The target is a GNAT family acetyltransferase from Eubacteriales, or possibly one domain of it.

Target sequence: MRRLCCEKFSDFCEVRLLDEKDVELIYGLGVTNPSFYASNGFVPDKNRIKADLRLLPPGKASDDKYFAGFFLSGRMIAAVDLIDGYPDRRTAFIGFFMVDGSLSGKGTGTKIIDGLMNCLKNQGFHFAQLAYESDNRAAEAFWRKNGFETQSTVETEQGRLIVARRSFKDMQ

Starting minibinder: MRRIFRRLLRRFSRWIRRRNSPDGYELIQQLFAELDAMDPDDDEDEEEKQLFSQLLWSLGKNPQQ

Folding the sequences together gives this model.
């Protein structure tokens, strides 16, 4: 019983939910982003993708999860893993977002995120939220550009972790 | 941050950088189970529990974009 219509996530892409039949598409997207995996020296793993398609945060059900692909002319150019109502009912959490590497630096990611944020705002969400590592300079630059501001910082032996969120102008 | 959450985060940090196999998902599920079993003493503990949960779910399953 899903409350969001993922077809509304974009005005210019066709959007649909992904499942285990789409592992090859997700794998192919990952291969176009070698820097995404470079620090660990590995390529996308299909078994890990299958696990990610099912993985839920505590207290959430499969109907809260929107692992969605964004398609232009039949080609998947991006994917997102979005959770409705996490960590609270007013927030949508982005656990994963990747754009085809051939479109990197061309504004495609921003355009997709703008459409998704407008959809979430129109659905009455107060926030979109996510996490990234602060030493991932590309992720930090992208999310700050897209209006995600630091909410919490956690220091670890391996670096600083950031939880960031974008507020939809209903804080009046 | 409380000492207990710092300990869980240390375990997470140490193993996440070396995972490239299903072992990382087993650790994340163990950490979720340990976190879920914690009985927070006040609102601040609940906030730290939620923060760690978000970090585990987001950063534990995939490398960052």
């Amino acid at each position: 019983m899903r409350r969001l219509c993922c077809e509304k996530f974009s005005d210019f892409c066709e959007v649909r939910l992904l499942d285990e039949k789409d592992v090859e598409l997700i794998y192919g997207l990952g291969v176009t982003n070698p820097s995404f995996y470079a620090s660990n020296g590995f390529v996308p793993d299909k078994n890990r993708i299958k696990a990610d398609l099912r993985l839920l945060p505590p207290g959430k059900a499969s109907d809260d999860k929107y692992f969605a692909g964004f398609f232009l002319s039949g080609r998947m150019i991006a994917a997102v893993d979005l959770i409705d109502g996490y960590p609270d009912r007013r927030t949508a959490f982005i656990g994963f977002f990747m754009v085809d590497g051939s479109l990197s630096g061309k504004g495609t990611g921003t355009k997709i995120i703008d459409g998704l944020m407008n959809c979430l705002k129109n659905q009455g969400f107060h926030f979109a939220q996510l996490a990234y590592e602060s030493d991932n300079r590309a992720a930090e630059a992208f999310w700050r550009k897209n209006g995600f501001e630091t909410q919490s910082t956690v220091e670890t032996e391996q670096g600083r972790l950031i939880v960031a969120r974008r507020s939809f102008k209903d804080m009046q | 941050m409380r000492r207990i959450f710092r300990r869980l985060l240390r375990r997470f940090s140490r193993w996440i950088r070396r995972r490239n196999s299903p072992d990382g998902y087993e650790l994340i599920q163990q950490l979720f189970a340990e976190l879920d079993a914690m009985d927070p003493d006040d609102d601040e503990d609940e906030e730290e529990k939620q923060l760690f949960s978000q970090l585990l779910w987001s950063l534990g399953k995939n490398p960052q974009q």

All structures and outcomes here are computed predictions, and none has been checked by experiment.

## Mutant 1: W57Y

The starting design is our first reference. Its W57, in helix 3, lies against target loop residues L55 and P57 and strand residues D81, I83, F93 and G95. With W57Y installed, the design is predicted to be a superior binder, and it becomes the reference.

Tyrosine keeps those contacts, reaches target L56, and hydrogen bonds to target K65, D81 and the L55 backbone. The likely lesson is that this partly polar pocket suits an aromatic ring tipped with a hydroxyl.

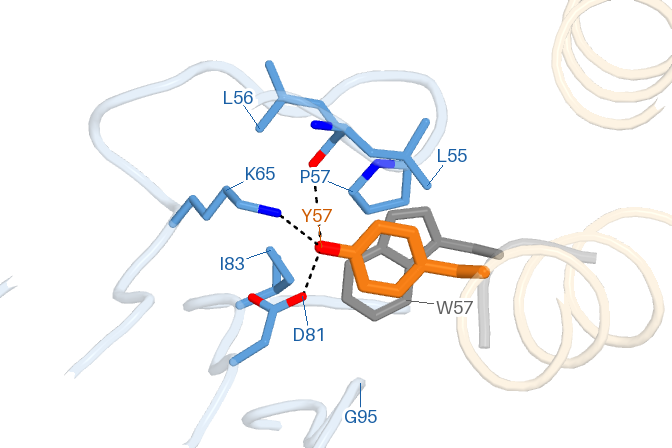
W57Y among target L55, P57, K65, D81 and I83, with the old side chain gray, the new one orange and the target's residues blue. These views use one predicted model apiece and draw its polar contacts as dashes; a bond that most other predictions lack is treated as absent in the text.

## Mutant 2: I16L and G60A

Binder I16, in helix 1, touches target Q158, while G60, in helix 3, makes a backbone hydrogen bond to target R48. I16L with G60A on the target: probable improvement. Both changes are carried forward.

L16 adds target T156 to the Q158 contact, and A60 retains the backbone bond. Leucine may fit this target loop better, and both new residues favor helices more than the old ones do. We cannot divide the credit between them.

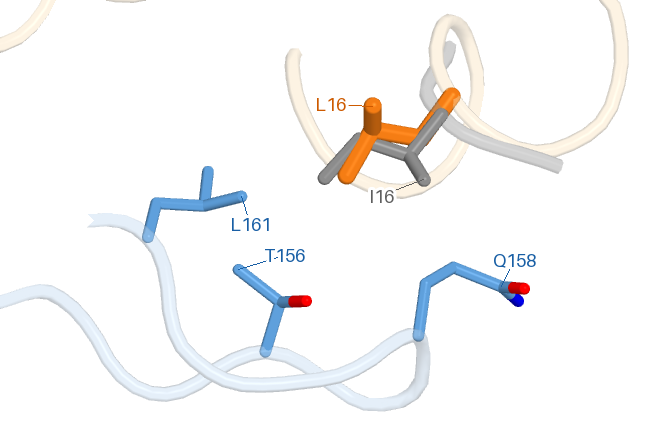
I16L beside target T156, Q158 and L161.

## Mutant 3: D36G and F52L

Binder D36, in helix 2, only grazes target P58, and F52, in helix 3, rests on target V154. In terms of predicted binding, D36G with F52L is a step backward from the reference.

Neither new residue keeps a consistent hold on the target. Leucine may be too short to reach the valine, and glycine may loosen helix 2. Either could account for the loss.

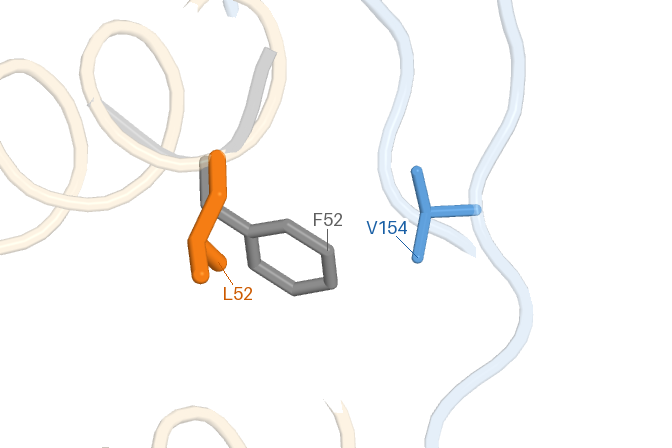
F52L near target V154.

## Mutant 4: Y57K

Binder Y57 fills the pocket lined by target L55, P57, I83 and F93, hydrogen bonding to K65 and D81. Under Y57K, the predicted affinity falls sharply.

The mutant cannot be placed reliably on the target, so there are no new contacts to read. Lysine could in principle pair with target D81, but it lacks the flat ring and would bring positive charge close to target K65.

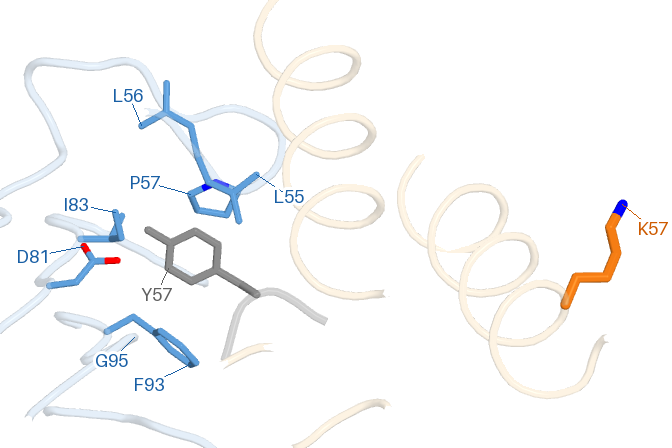
Y57K laid onto the earlier design's pose, among target L55, P57, D81, I83 and F93.

## Mutant 5: K61Y

Binder K61 ends helix 3. It touches target D52, G95 and F96, hydrogen bonds to the D52 backbone, and forms a salt bridge with D81, close to the like charge of target K65. With K61Y installed, we expect an inferior binder.

Tyrosine trades the salt bridge for hydrogen bonds to target K65 and D81 and reaches F67, while binder R19 loses its backbone bond to target R48. The rigid ring may be awkward here, although the contacts give no clear explanation.

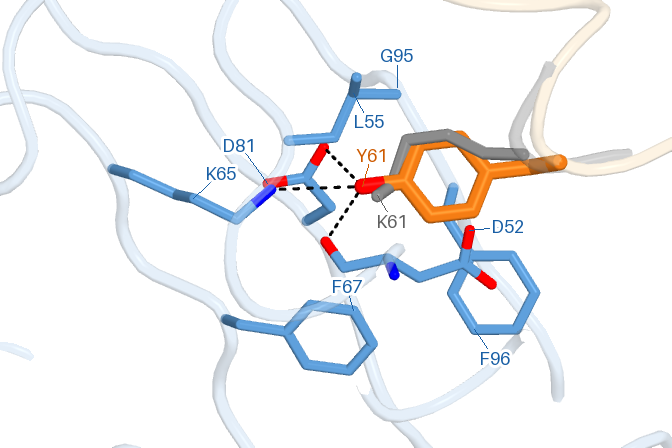
K61Y with target D52, K65, F67, D81 and F96.

## Mutant 6: R19M and L35M

Binder R19, in helix 1, forms a salt bridge with target E133 and a backbone hydrogen bond to target R48. L35, in helix 2, makes no lasting contact with the target. R19M with L35M on the target: probable impairment.

M19 merely brushes target R48, and M35 stays out of the interface. Losing the charge pair is the simplest explanation, though an effect of L35M on the binder's fold cannot be excluded.

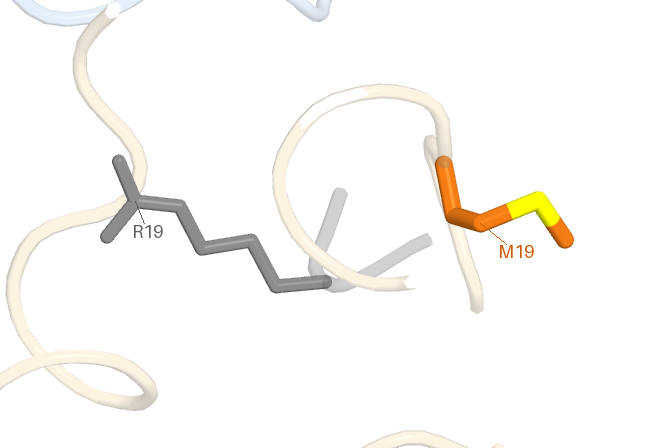
R19M, with the old binder laid onto the new pose and no target residue near enough to draw.

## Mutant 7: L55Y and Q64E

Binder L55, in helix 3, sits on a hydrophobic patch formed by target V154, L161 and V163. Q64, in the tail, touches target F36. For modelled binding, L55Y with Q64E is a large step backward.

Y55 hydrogen bonds to target T156 and keeps L161 but leaves both valines, and E64 shifts to target S39. Binder R17 and R19 lose their salt bridges to target E157 and E133. Tyrosine plausibly fits the patch poorly and displaces helix 1, but the new charge in the tail may also contribute.

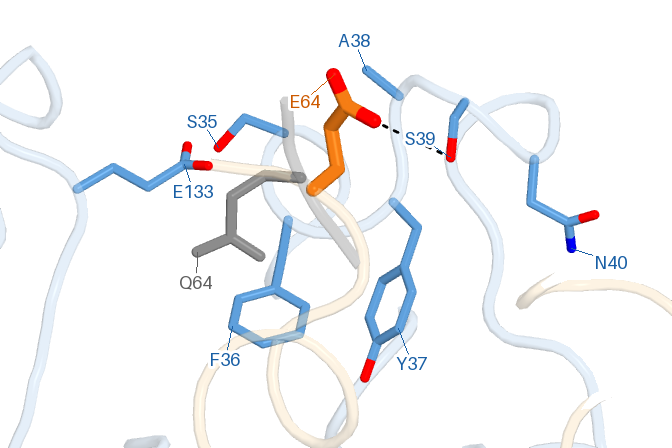
Q64E near target F36, S39 and E133.

## Mutant 8: I28V

Binder I28, in helix 2, leans on target L55. Under I28V, the computed affinity moves upward, and this mutant becomes the reference.

Valine touches the same leucine, and binder S53 loses a hydrogen bond to target Y86, so the contacts do not explain the gain. Perhaps the smaller side chain lets the helices settle more comfortably.

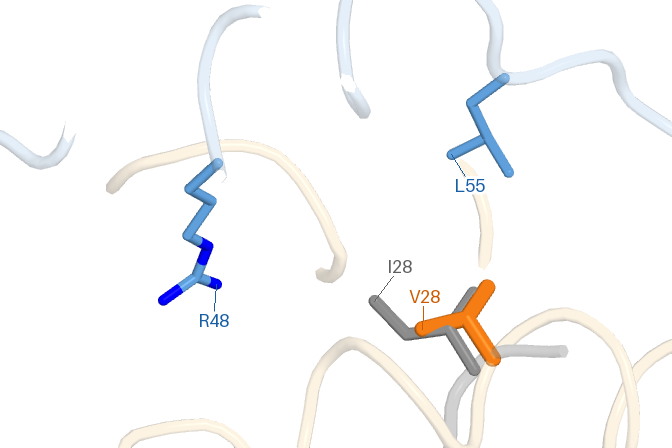
I28V beside target R48 and L55.

## Mutant 9: S58A

Binder S58, in helix 3, lies against target A131. With S58A installed, the design is predicted to be an equivalent binder, so the reference keeps serine.

Alanine touches target F93 as well as A131. Either small residue appears to fit here, and the hydroxyl seems dispensable.

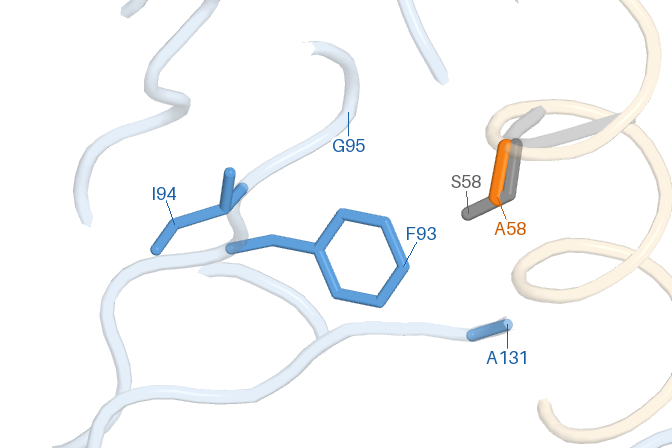
S58A next to target F93, G95 and A131.

## Mutant 10: L9R and G24A

Binder L9, in helix 1, skims target V154, E155 and T156, while G24, in helix 2, has no regular partner on the target. L9R with G24A on the target: probable impairment.

R9 only skims target V154 and E155, forming no salt bridge, and A24 remains uninvolved. The contacts say little about the loss. Leucine may help hold the binder's helices together, a job that suits arginine poorly.

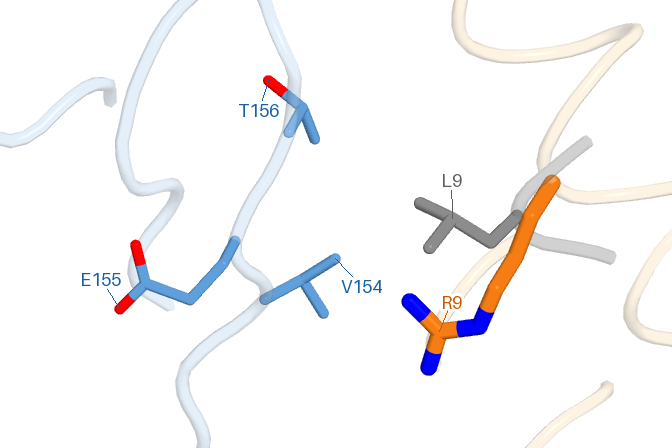
L9R near target V154, E155 and T156.

## Mutant 11: M38I and K61L

Binder M38 sits in a loop, clear of the target. K61 touches target G95, bonds to the D52 backbone and pairs with D81, still close to target K65. In terms of predicted binding, M38I with K61L is an improvement, and both changes enter the reference.

I38 also stays clear. L61 gives up the polar bonds and nestles against target D52, L55, D81, G95 and F96, while binder N62 gains a hydrogen bond to the target G95 backbone. Leucine probably relieves repulsion from K65 without the bulk of tyrosine, though M38I may share the credit.

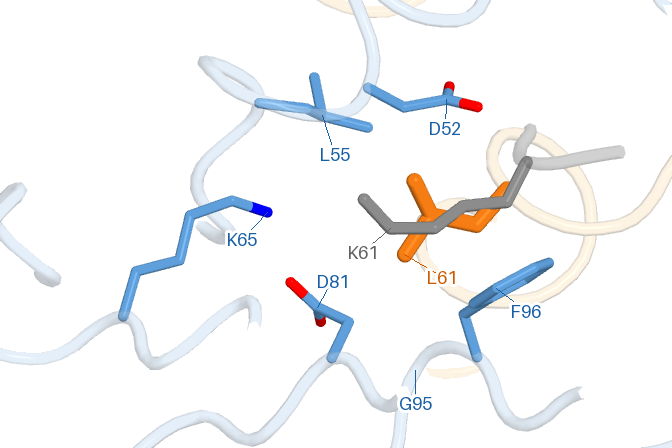
K61L among target D52, L55, K65, D81, G95 and F96.

## Mutant 12: L9Q and L16F

Binder L9 lightly contacts target V154 through T156. L16 rests on target T156 and makes a backbone hydrogen bond to Q158. Under L9Q with L16F, the expected affinity drops steeply.

Q9 only brushes target E155. F16 loses T156 and the backbone bond, lying instead against target E133, Q158 and L161, and binder F52 leaves target V154. A bulky ring at 16 and a polar residue at 9 could each disturb the seating of helix 1.

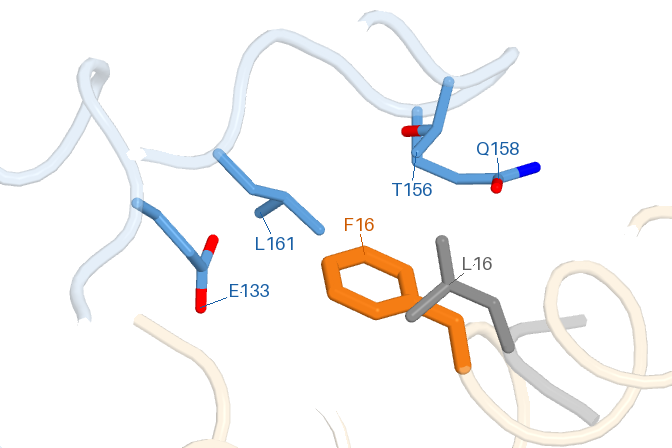
L16F with target E133, T156, Q158 and L161.

## Mutant 13: S53G and L59M

In binder helix 3, S53 touches target P58 and L59 touches target L161. With S53G and L59M installed, we expect an equivalent binder, and the reference stands.

G53 makes a backbone hydrogen bond to target Y86, and M59 spreads across target A131, Y132, E133 and L161. However, binder L16 loses its bond to target Q158, and F52 loses target V154. The gains and losses may simply cancel.

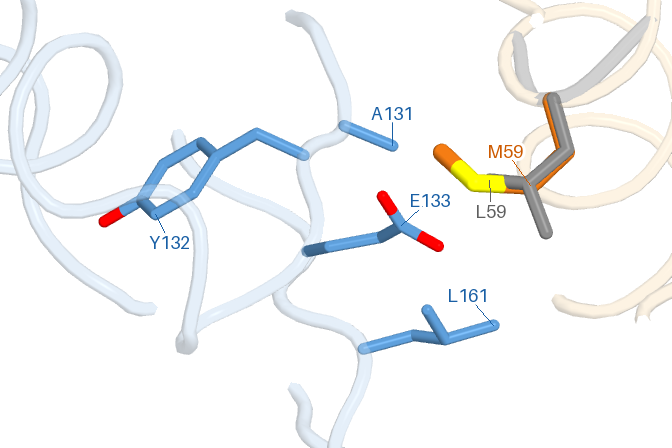
L59M against target A131, Y132, E133 and L161.

## Mutant 14: Y57W and S58A

Binder Y57 hydrogen bonds in its pocket to target K65, D81 and the L55 backbone, and S58 bonds to the target A131 backbone. Y57W with S58A on the target: probable severe impairment.

Tryptophan keeps much of the packing but none of tyrosine's hydrogen bonds. A58 touches target F93 and A131 without the backbone bond. S58A alone was neutral in an earlier reference, and mutant 1 favored tyrosine, so Y57W is the likelier cause.

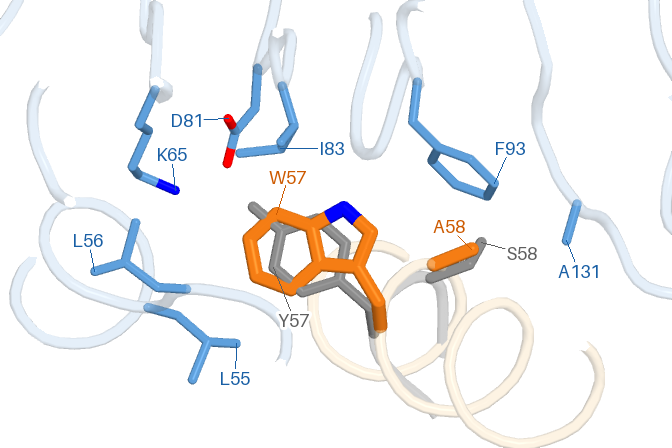
Y57W and S58A with target L55, K65, D81, F93 and A131.

## Mutant 15: L16W and F32A

Binder L16 contacts target T156 and bonds through its backbone to Q158, while F32, in helix 2, covers target P58. For computed binding, L16W with F32A is a long step backward.

W16 finds no stable place on the target, A32 hardly reaches P58, and binder R19 loses its salt bridge to target E133. One side chain is probably too large and the other too small, but their effects cannot be separated.

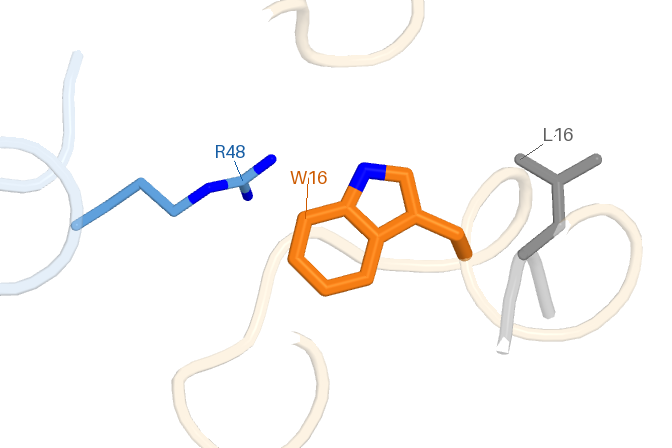
L16W near target R48, with the old binder laid onto the new pose.

## Mutant 16: Y57N

Binder Y57 supplies both a ring against target P57, I83 and F93 and hydrogen bonds to target K65 and D81. Under Y57N, the predicted affinity moves far downward.

As with lysine, no trustworthy binding arrangement emerges. Asparagine can hydrogen bond, but it is probably too short to fill the pocket or reach tyrosine's partners.

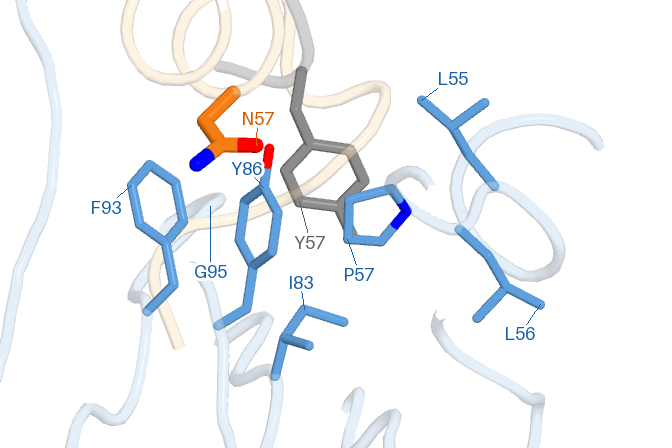
Y57N laid onto the earlier design's pose, among target L55, P57, I83 and F93.

## Mutant 17: D41E

Binder D41 lies in the loop before helix 3 and does not engage the target. With D41E installed, the model gives an inferior binder.

Glutamate does not engage it either. Contacts shift elsewhere, with binder L16 losing its bond to target Q158 and F52 leaving target V154, but similar shifts accompanied no net loss in mutant 13. The cause is unclear, though aspartate may suit the loop's shape better.

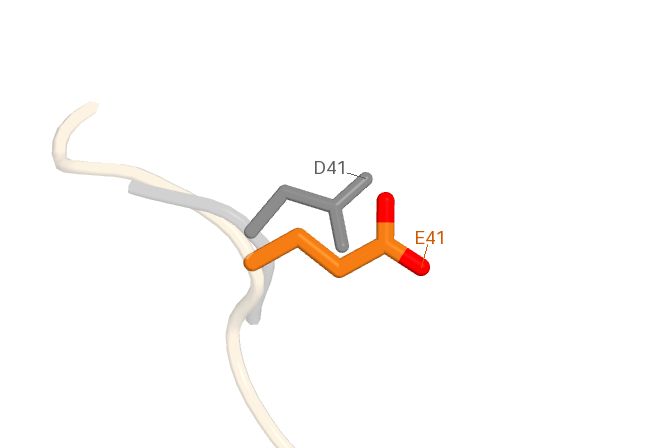
D41E, with no target residue close enough to draw.

## Mutant 18: G24A and S53G

Binder G24 has no persistent contact with the target, and S53 touches target P58. G24A with S53G on the target: probable wash. Neither change is kept.

A24 grazes target R48, and G53 again trades P58 for a backbone bond to target Y86. Both positions seem tolerant of small residues, which hints that L9R caused the loss in mutant 10.

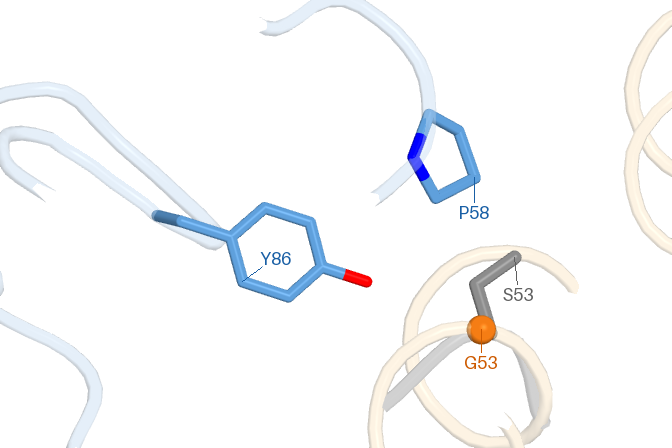
S53G near target P58 and Y86.

## Mutant 19: Q29F and A60W

Binder Q29, in helix 2, makes glancing contact with target L55 and L56, and A60 bonds through its backbone to target R48. In terms of predicted binding, Q29F with A60W is a major step backward.

F29 lies against target L55. W60 keeps the backbone bond, presses on target R48 and L55, and hydrogen bonds to D52. Meanwhile, binder L16 loses its bond to target Q158 and L51 leaves target S152. The rings may crowd the region around target L55, so added contacts need not mean a better fit.

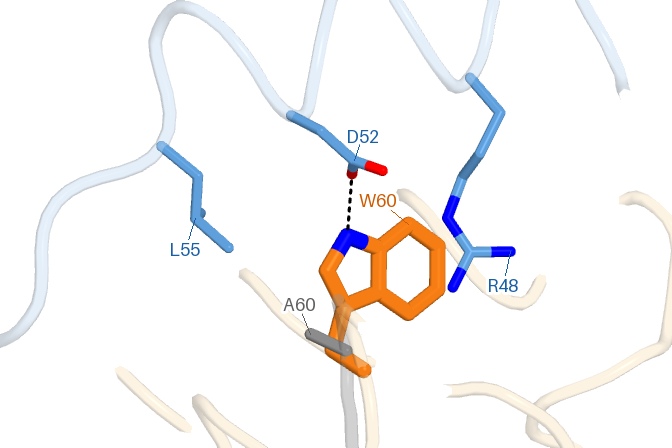
A60W against target R48, D52 and L55.

## The final design

The best design is mutant 11, which carries I16L, I28V, M38I, W57Y, G60A and K61L. It is predicted to bind far better than the starting design, with a confidently modelled interface.

Final sequence: MRRIFRRLLRRFSRWLRRRNSPDGYELVQQLFAELDAIDPDDDEDEEEKQLFSQLLYSLALNPQQ

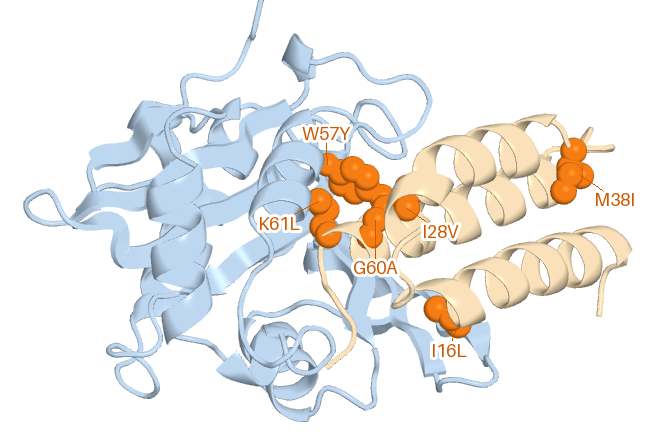
The whole final complex, with the target pale blue, the binder pale orange and the side chains that differ from the start as orange spheres.

## What this target wants

The predictions favor an interface built on binder helix 3, with the clearest preference at position 57. Tyrosine there combines a ring for target L55, P57, I83 and F93 with hydrogen bonds to target K65 and D81. Tryptophan is predicted to bind less well, and lysine and asparagine far less well.

Nearby, the favored design has small residues at 58 and 60 and leucine at 61, where it avoids placing a positive charge beside target K65. Binder L51, F52, L55 and L59 cover the hydrophobic strand surface of target V154, L161 and V163, while Q54 hydrogen bonds to target Y86 and Q129.

The other helices add support. The predictions favor leucine at 16 against target T156, arginine at 19 opposite target E133, valine at 28 near target L55, and phenylalanine at 32 over target P58.

They discourage large aromatics at binder positions 16, 29, 55, 60 and 61, polar residues at 9, and smaller side chains at 32 and 52. Apart from K61Y, these warnings come from paired changes and are therefore less certain. Finally, residues outside the interface deserve care, since even the conservative D41E lowers the predicted binding.